# Side-chain replacements in a minibinder against a Desulfobaculum Fe-S metabolism protein

The target was the Fe-S metabolism associated domain-containing protein of Desulfobaculum bizertense, possibly a single domain of it.

Target sequence: MSIEQRQEQILKTLNAFPNASDRYEYIIERGITQPQMDESERAKALRVPECKTGIWMNMSHDGKTLSLRLDSDSIIMRGILSLIQSVFHGADCTELENAAFTLHEAMDIGDFMNSDRAQGLSQLMQRIRHAASS

Starting minibinder: MSKQELEREAREILRNRHRRILEASQRFFNIEVDEDDDEETIEKKVEKVAPGMPDDDAEDFKVLAKVKLKERIKKKKKRKKKK

Backbone model:
């Protein structure tokens, strides 16, 4: 499945919930089950600088396949990052620069988003887009 | 401790944090809402009653409380339109 198809599937899942409370509970359950970075792993990770809510990213590639791990101290953010990770981890690096990245802006999570978090997620997605450099 | 045991404990800690956040947001369910409350007013009402939690938990609490208050406002609007 392409990056765009993976994002579309997640948005379809989120939009199928009958109300915002159910949608947030799904996101929170994802956040609870997302593996946590320990202190050693966080020390090696990039802390995304545009967001007061801590976002940690460990990203690498072998020229073909992206490896991506994400973490946060916020349970809701962890759930959002788990969804982003499921789109991009294991993705073909040749898709990254030309694919539409829609998930972080199209999720109906405005009650969680403020300008700080939106900037942080935008910077995260831009770093993923340029992971293999152009 | 094994890696699996550490991960299970971490998940239990996160579930307990979530339960506390949910319980806190439910305790404030009786916050008075007006059908005309805008986003800023809702945020102020939630902020005034936010408990003394760690910052990340307090922010997640405010999100869940805002979601619940907005659902109550929608229900009030629907009931008035049907009358």

Binding was never measured, and all structures and effects described here are computational predictions.

## Binder helix 3

The first variant changed D to H at position 56 and E to Y at position 59, and was disfavored relative to the starting design, which remained the reference. Binder D56 had sat near the like charge of target D73, whereas H56 packed against target D73 and S74. Position 59, previously just grazing target R117, now packed on target F112 and R117 and hydrogen-bonded to the D111 backbone. These apparent gains did not explain the outcome.

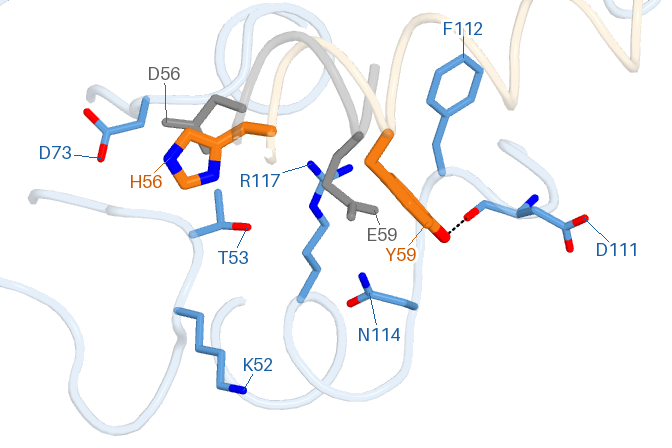
E to Y at 59 and D to H at 56, with old side chains in gray, new ones in orange, and target residues including D73, D111, F112 and R117 in blue. Throughout, dashed lines are the polar contacts of just the one model drawn; only those that persist from model to model count as bonds in the text.

Replacing E with D at position 59, V with E at 63 and K with D at 70 was predicted to be severely damaging. The complex could not be modelled with confidence. Binder V63 had nestled among target Y24, I76, D111 and F112, and K70 had brushed D111. Adding carboxylates to a largely nonpolar patch with an acidic rim was a plausible cause.

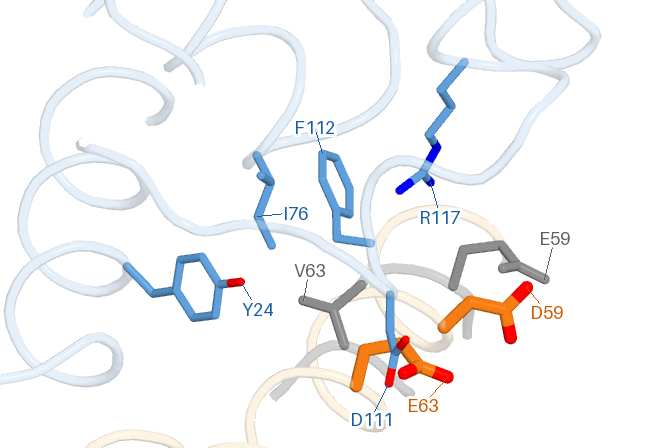
V to E at 63 and E to D at 59, near target Y24, I76, D111, F112 and R117.

The calculation disfavored a variant with D to Y at position 56, V to F at 63 and L to M at 64. Binder F63 kept the valine's partners, and M64 added target Y24 and I76 to the leucine's contact with I28, but Y56 found no stable partner. Larger hydrophobic side chains brought no net gain in this combination.

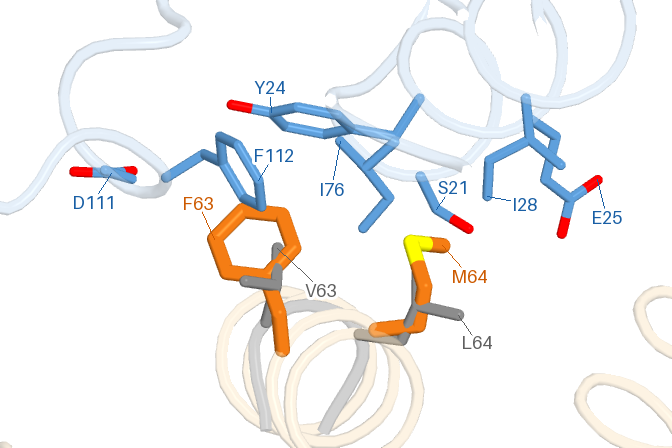
V to F at 63 and L to M at 64, among target Y24, I28, I76 and F112.

## The contacts of helices 1 and 3

L to A at position 14, H to D at 18 and E to R at 59 were together strongly disfavored. No reliable binding mode emerged. In the reference, binder L14 and H18 covered target I32, along with I75 and I28 respectively. Shortening one and charging the other probably left these isoleucines poorly covered, while R59 may have been repelled by target R117.

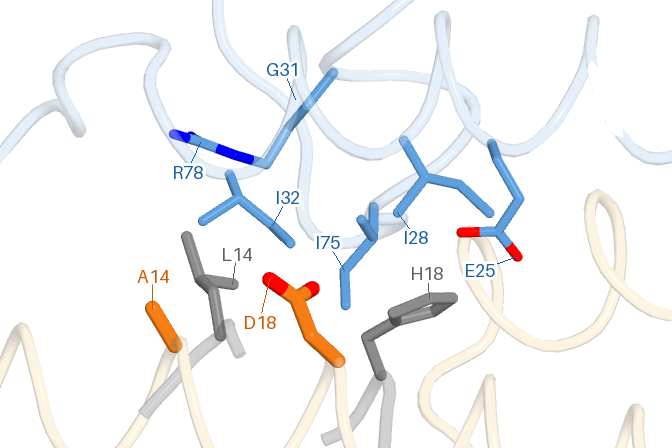
H to D at 18 and L to A at 14, laid onto the reference pose beside target I28, I32 and I75.

A variant with D to E at position 56 and E to G at 71 was predicted to be damaging. Binder E56 packed on target D73 but remained acidic. G71 lost the glutamate's hydrogen bonds to the side chain and backbone of target S21, and glycine may also have weakened the helix.

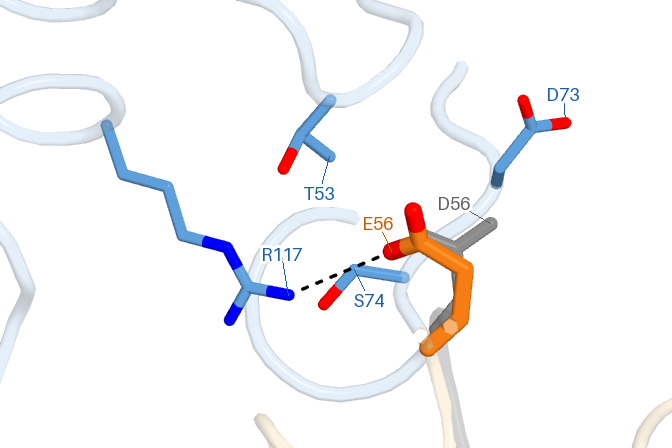
D to E at 56, near target T53, D73, S74 and R117.

Changing L to V at position 22, D to S at 60 and E to K at 71 was heavily disfavored. The binder's placement became uncertain. Its L22 had only skimmed target E25, but D60 had hydrogen-bonded to target S74 and the backbone of I75 and I76, and E71 to S21. A short, neutral serine probably could not replace the carboxylate at 60.

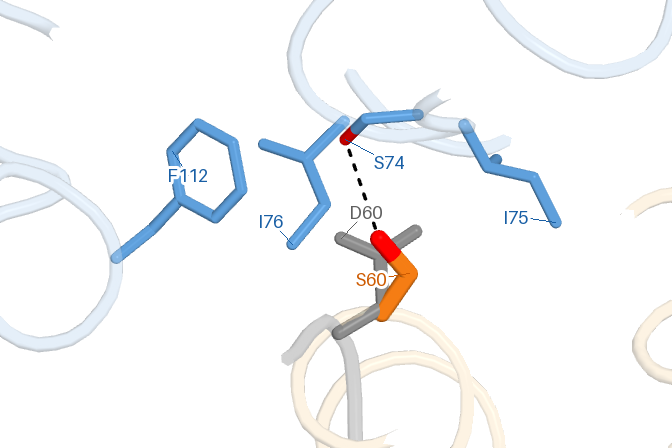
D to S at 60, beside target S74, I75 and I76.

The calculation favored R to W at position 15 combined with H to Y at 18, and this variant became the reference. Binder W15 gave up the arginine's salt bridge to target E29 but still packed on I32, and Y18, like the histidine, lay on target I28 and I32. Larger aromatic rings may have covered these isoleucines better, although the two contributions were not separated.

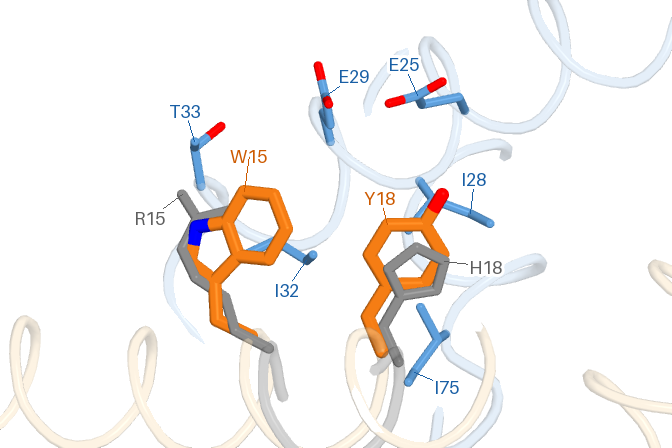
H to Y at 18 and R to W at 15, with target I28, E29, I32 and I75.

R to K at position 17, D to S at 60 and V to S at 63 proved very damaging in the prediction. No dependable complex was obtained. The replacements disturbed binder R17, which bonded to the target D73 backbone and lay on I75, as well as the hydrogen bonds of D60. They also put a hydroxyl where V63 had met target Y24, I76 and F112. Any of these could have contributed.

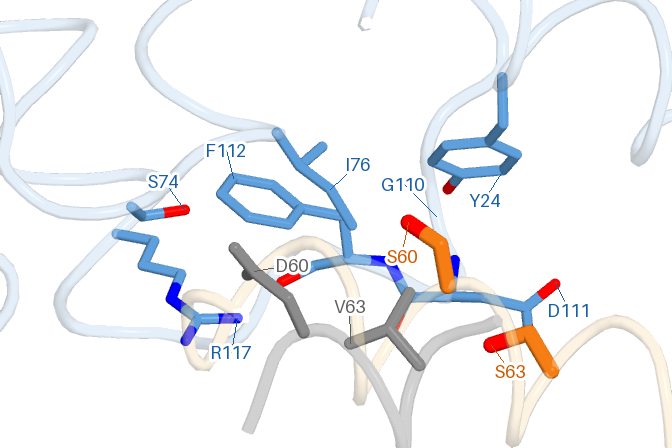
D to S at 60 and V to S at 63, laid onto the reference pose near target Y24, S74, I76 and F112.

## Around target D111, I32 and R117

E to P at position 39, K to R at 70 and K to I at 82 were predicted to be advantageous, and all were carried into a new reference. Binder K70 had hardly reached target D111, whereas R70 formed salt bridges with D108 and D111 and packed on F112, as suits a long side chain with a broad guanidinium group. P39 removed an acid near target D111, and neither it nor I82 made lasting contact. Binder V63 gained target M113 and lost Y24, L64 left I28, and E71 lost its bond to the S21 backbone. R70 was the likeliest source of the benefit, though it was not introduced alone.

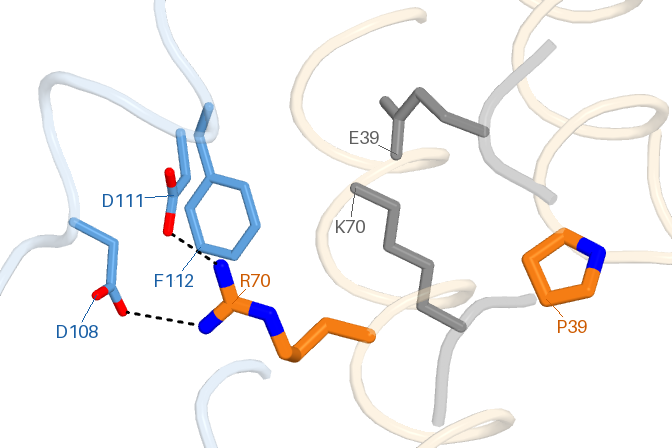
K to R at 70 and E to P at 39, with target D108, D111 and F112.

The next variant, L to V at position 14 with K to M at 74, was strongly disfavored. Binder L14 had reached target I32, Q36 and R78, but V14 retained only I32, and binder R11 and W15 lost their packing on target I32 and E29 respectively. Position 74 made no steady contact in either form, suggesting that the reach of leucine mattered.

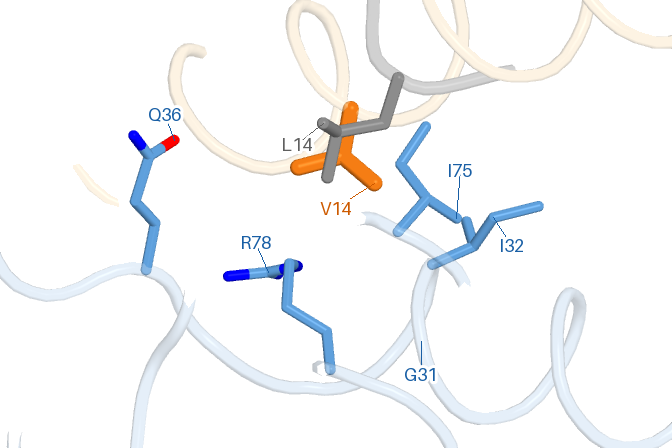
L to V at 14, among target I32, Q36, I75 and R78.

Severe damage was predicted for A to R at position 10, D to L at 56 and E to Y at 71. The binder had no well-defined position. In the reference, its D56 now hydrogen-bonded to target T53 and formed a salt bridge with R117, neither of which a leucine side chain can do. Binder E71 had bonded to the target A20 backbone, while A10 had been marginal, near target Q36.

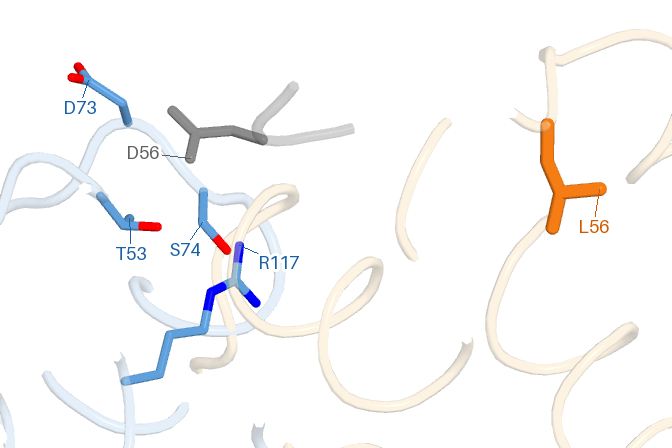
D to L at 56, laid onto the reference pose with target T53, D73, S74 and R117.

The calculation strongly disfavored E to Q at position 7, I to V at 21 and D to N at 56. Binder Q7 remained peripheral and V21 packed on target I75, but N56 lost target T53 and R117 and only grazed D73 and S74. The binder shifted, drawing its L14 away from target Q36 and R78. Since asparagine is close to aspartate in size, the charge may have been important.

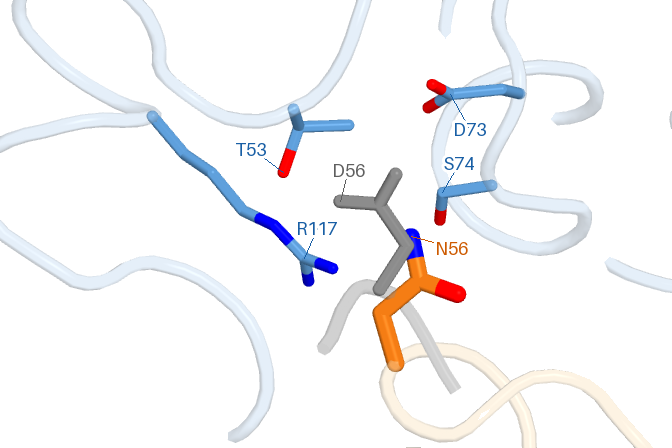
D to N at 56, near target T53, D73, S74 and R117.

E to Q at position 47 with R to K at 70 was also predicted to be highly damaging. Position 47 stayed out of the interface. Binder K70 kept the salt bridge to target D111 but lost D108 and F112, and binder D56 lost hydrogen bonds to target T53 and R117. This supported the inference that arginine offered more here than positive charge alone.

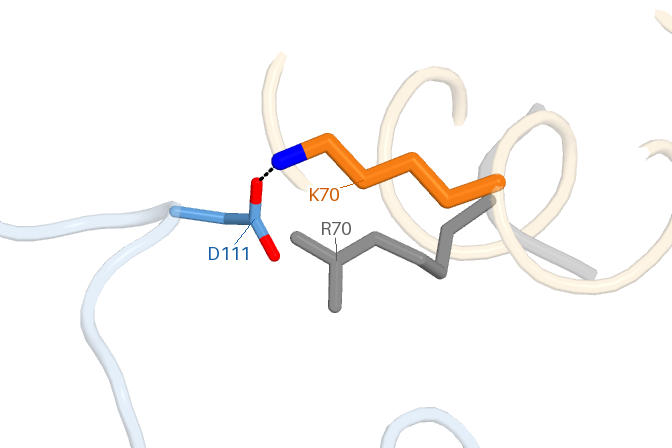
R to K at 70 beside target D111, with the old binder laid onto the new pose.

## The nonpolar face of helix 3 and its flanks

A variant carrying V to P at position 63 and K to R at 66 was heavily disfavored. Binder P63 still packed on target I76 and F112, exchanging M113 for Y24 and D111. R66 traded packing on target F112 for a bond to the D111 backbone. Proline within a helix may have distorted it, consistent with lost contacts as distant as binder R11 and W15.

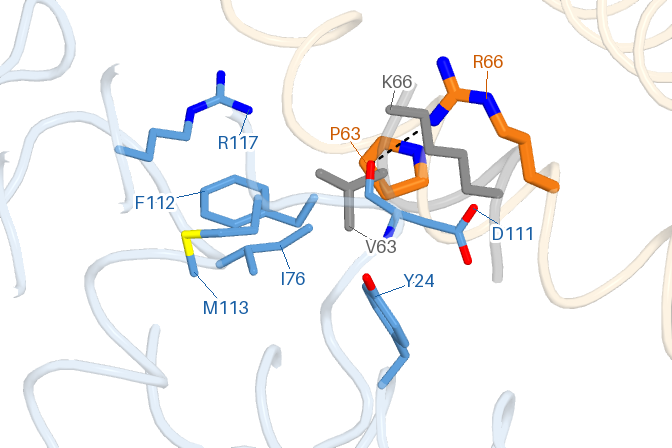
V to P at 63 and K to R at 66, with target Y24, I76, D111, F112 and M113.

L to K at position 64, V to K at 67 and E to L at 71 were predicted to do major damage. No convincing complex formed in the model. Binder L64 had rested on target I76, and V67 on A20, S21, Y24 and F112, so the lysines probably faced costly burial. L71 could not supply the glutamate's side-chain hydrogen bonding.

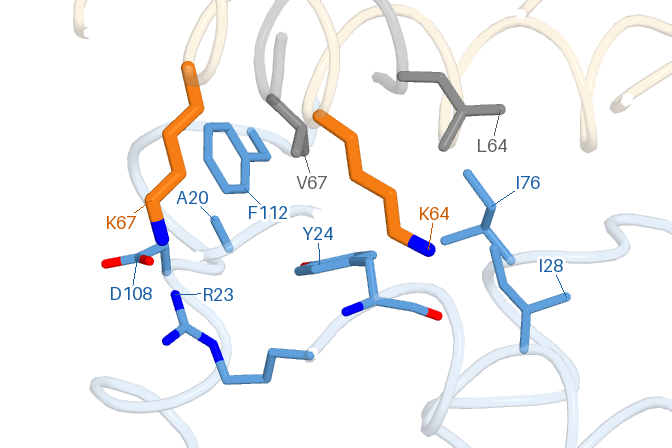
L to K at 64 and V to K at 67, laid onto the reference pose near target A20, Y24, I76 and F112.

The calculation disfavored E to W at position 7 together with L to F at 64. Binder W7 lost a faint contact with target P35, while F64 kept target I76 and added I28. The contacts gave no clear reason for the decline.

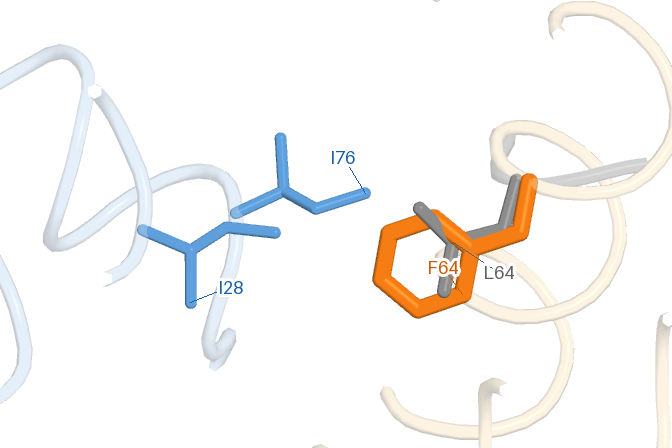
L to F at 64, beside target I28 and I76.

R to A at position 11, D to A at 56 and K to Y at 68 were strongly disfavored as a set. Binder Y68, unlike the lysine, packed on target S21 and hydrogen-bonded to E25. However, A11 largely lost target I32 and T33, and A56 touched only D73. The links from binder E59 to target N114 and from D60 to R117 also disappeared, and these losses apparently outweighed the gain.

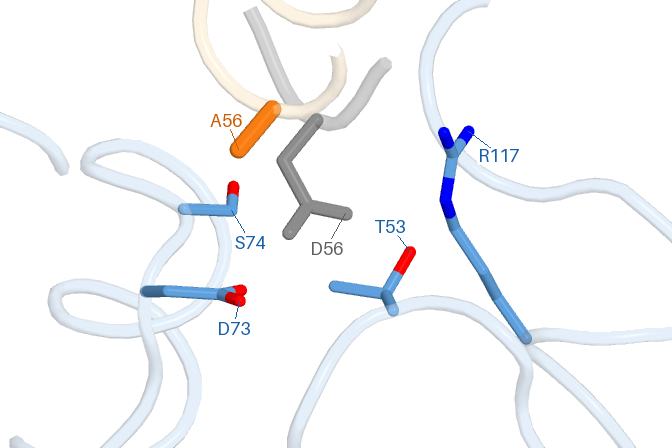
D to A at 56, with target T53, D73, S74 and R117.

Combining W to R at position 15 with D to A at 56 was predicted to be very damaging. The binder adopted a different pose in which neither residue held a steady contact. The packing of its W15 on target E29 and I32 and the polar network of D56 were lost together, so their effects could not be separated.

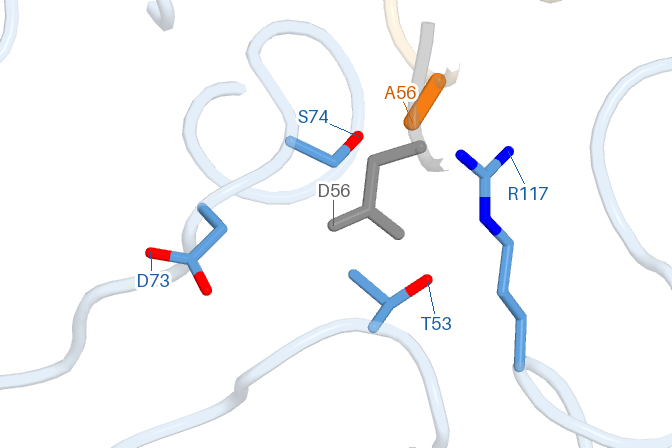
D to A at 56 in this variant, with target T53, D73, S74 and R117.

## The complete interface

The best design was the reference carrying R to W at 15, H to Y at 18, E to P at 39, K to R at 70 and K to I at 82. The calculation strongly favored it over the start and gave a confident interface.

Final sequence: MSKQELEREAREILWNRYRRILEASQRFFNIEVDEDDDPETIEKKVEKVAPGMPDDDAEDFKVLAKVKLRERIKKKKKRKKIK

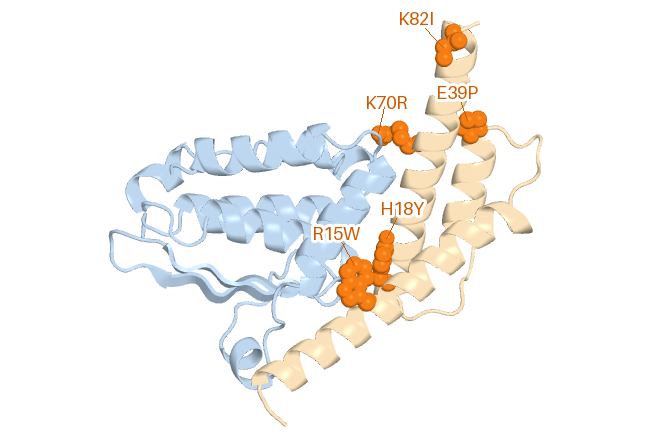
The final complex, with the target in pale blue, the binder in pale orange and side chains that differ from the start as orange spheres.

On binder helix 1, the predictions favored broad coverage of target I28, I32 and I75, with leucine at 14 and aromatic rings at 15 and 18, flanked by arginines at 11 and 17. On helix 3, they favored aliphatic V63, L64 and V67 against the target surface formed by Y24, I76 and F112.

Around this core, the preferred polar residues were binder D56, pairing with target T53 and R117 despite the nearby D73, and binder D60, bonding to target S74, R117 and the backbone of I75 and I76. Arginine at 70 spanned target D108 and D111, and glutamate at 71 reached the target A20 backbone.

Most replacements were made in groups, so individual preferences remain inferences. The predictions argued against charge or proline in the nonpolar face of helix 3, shorter side chains at 14, lysine at 70, and loss of the acids at 56, 60 or 71. Extra bulk at 63 or 64 showed no predicted benefit in the combinations tried, even when it added contacts.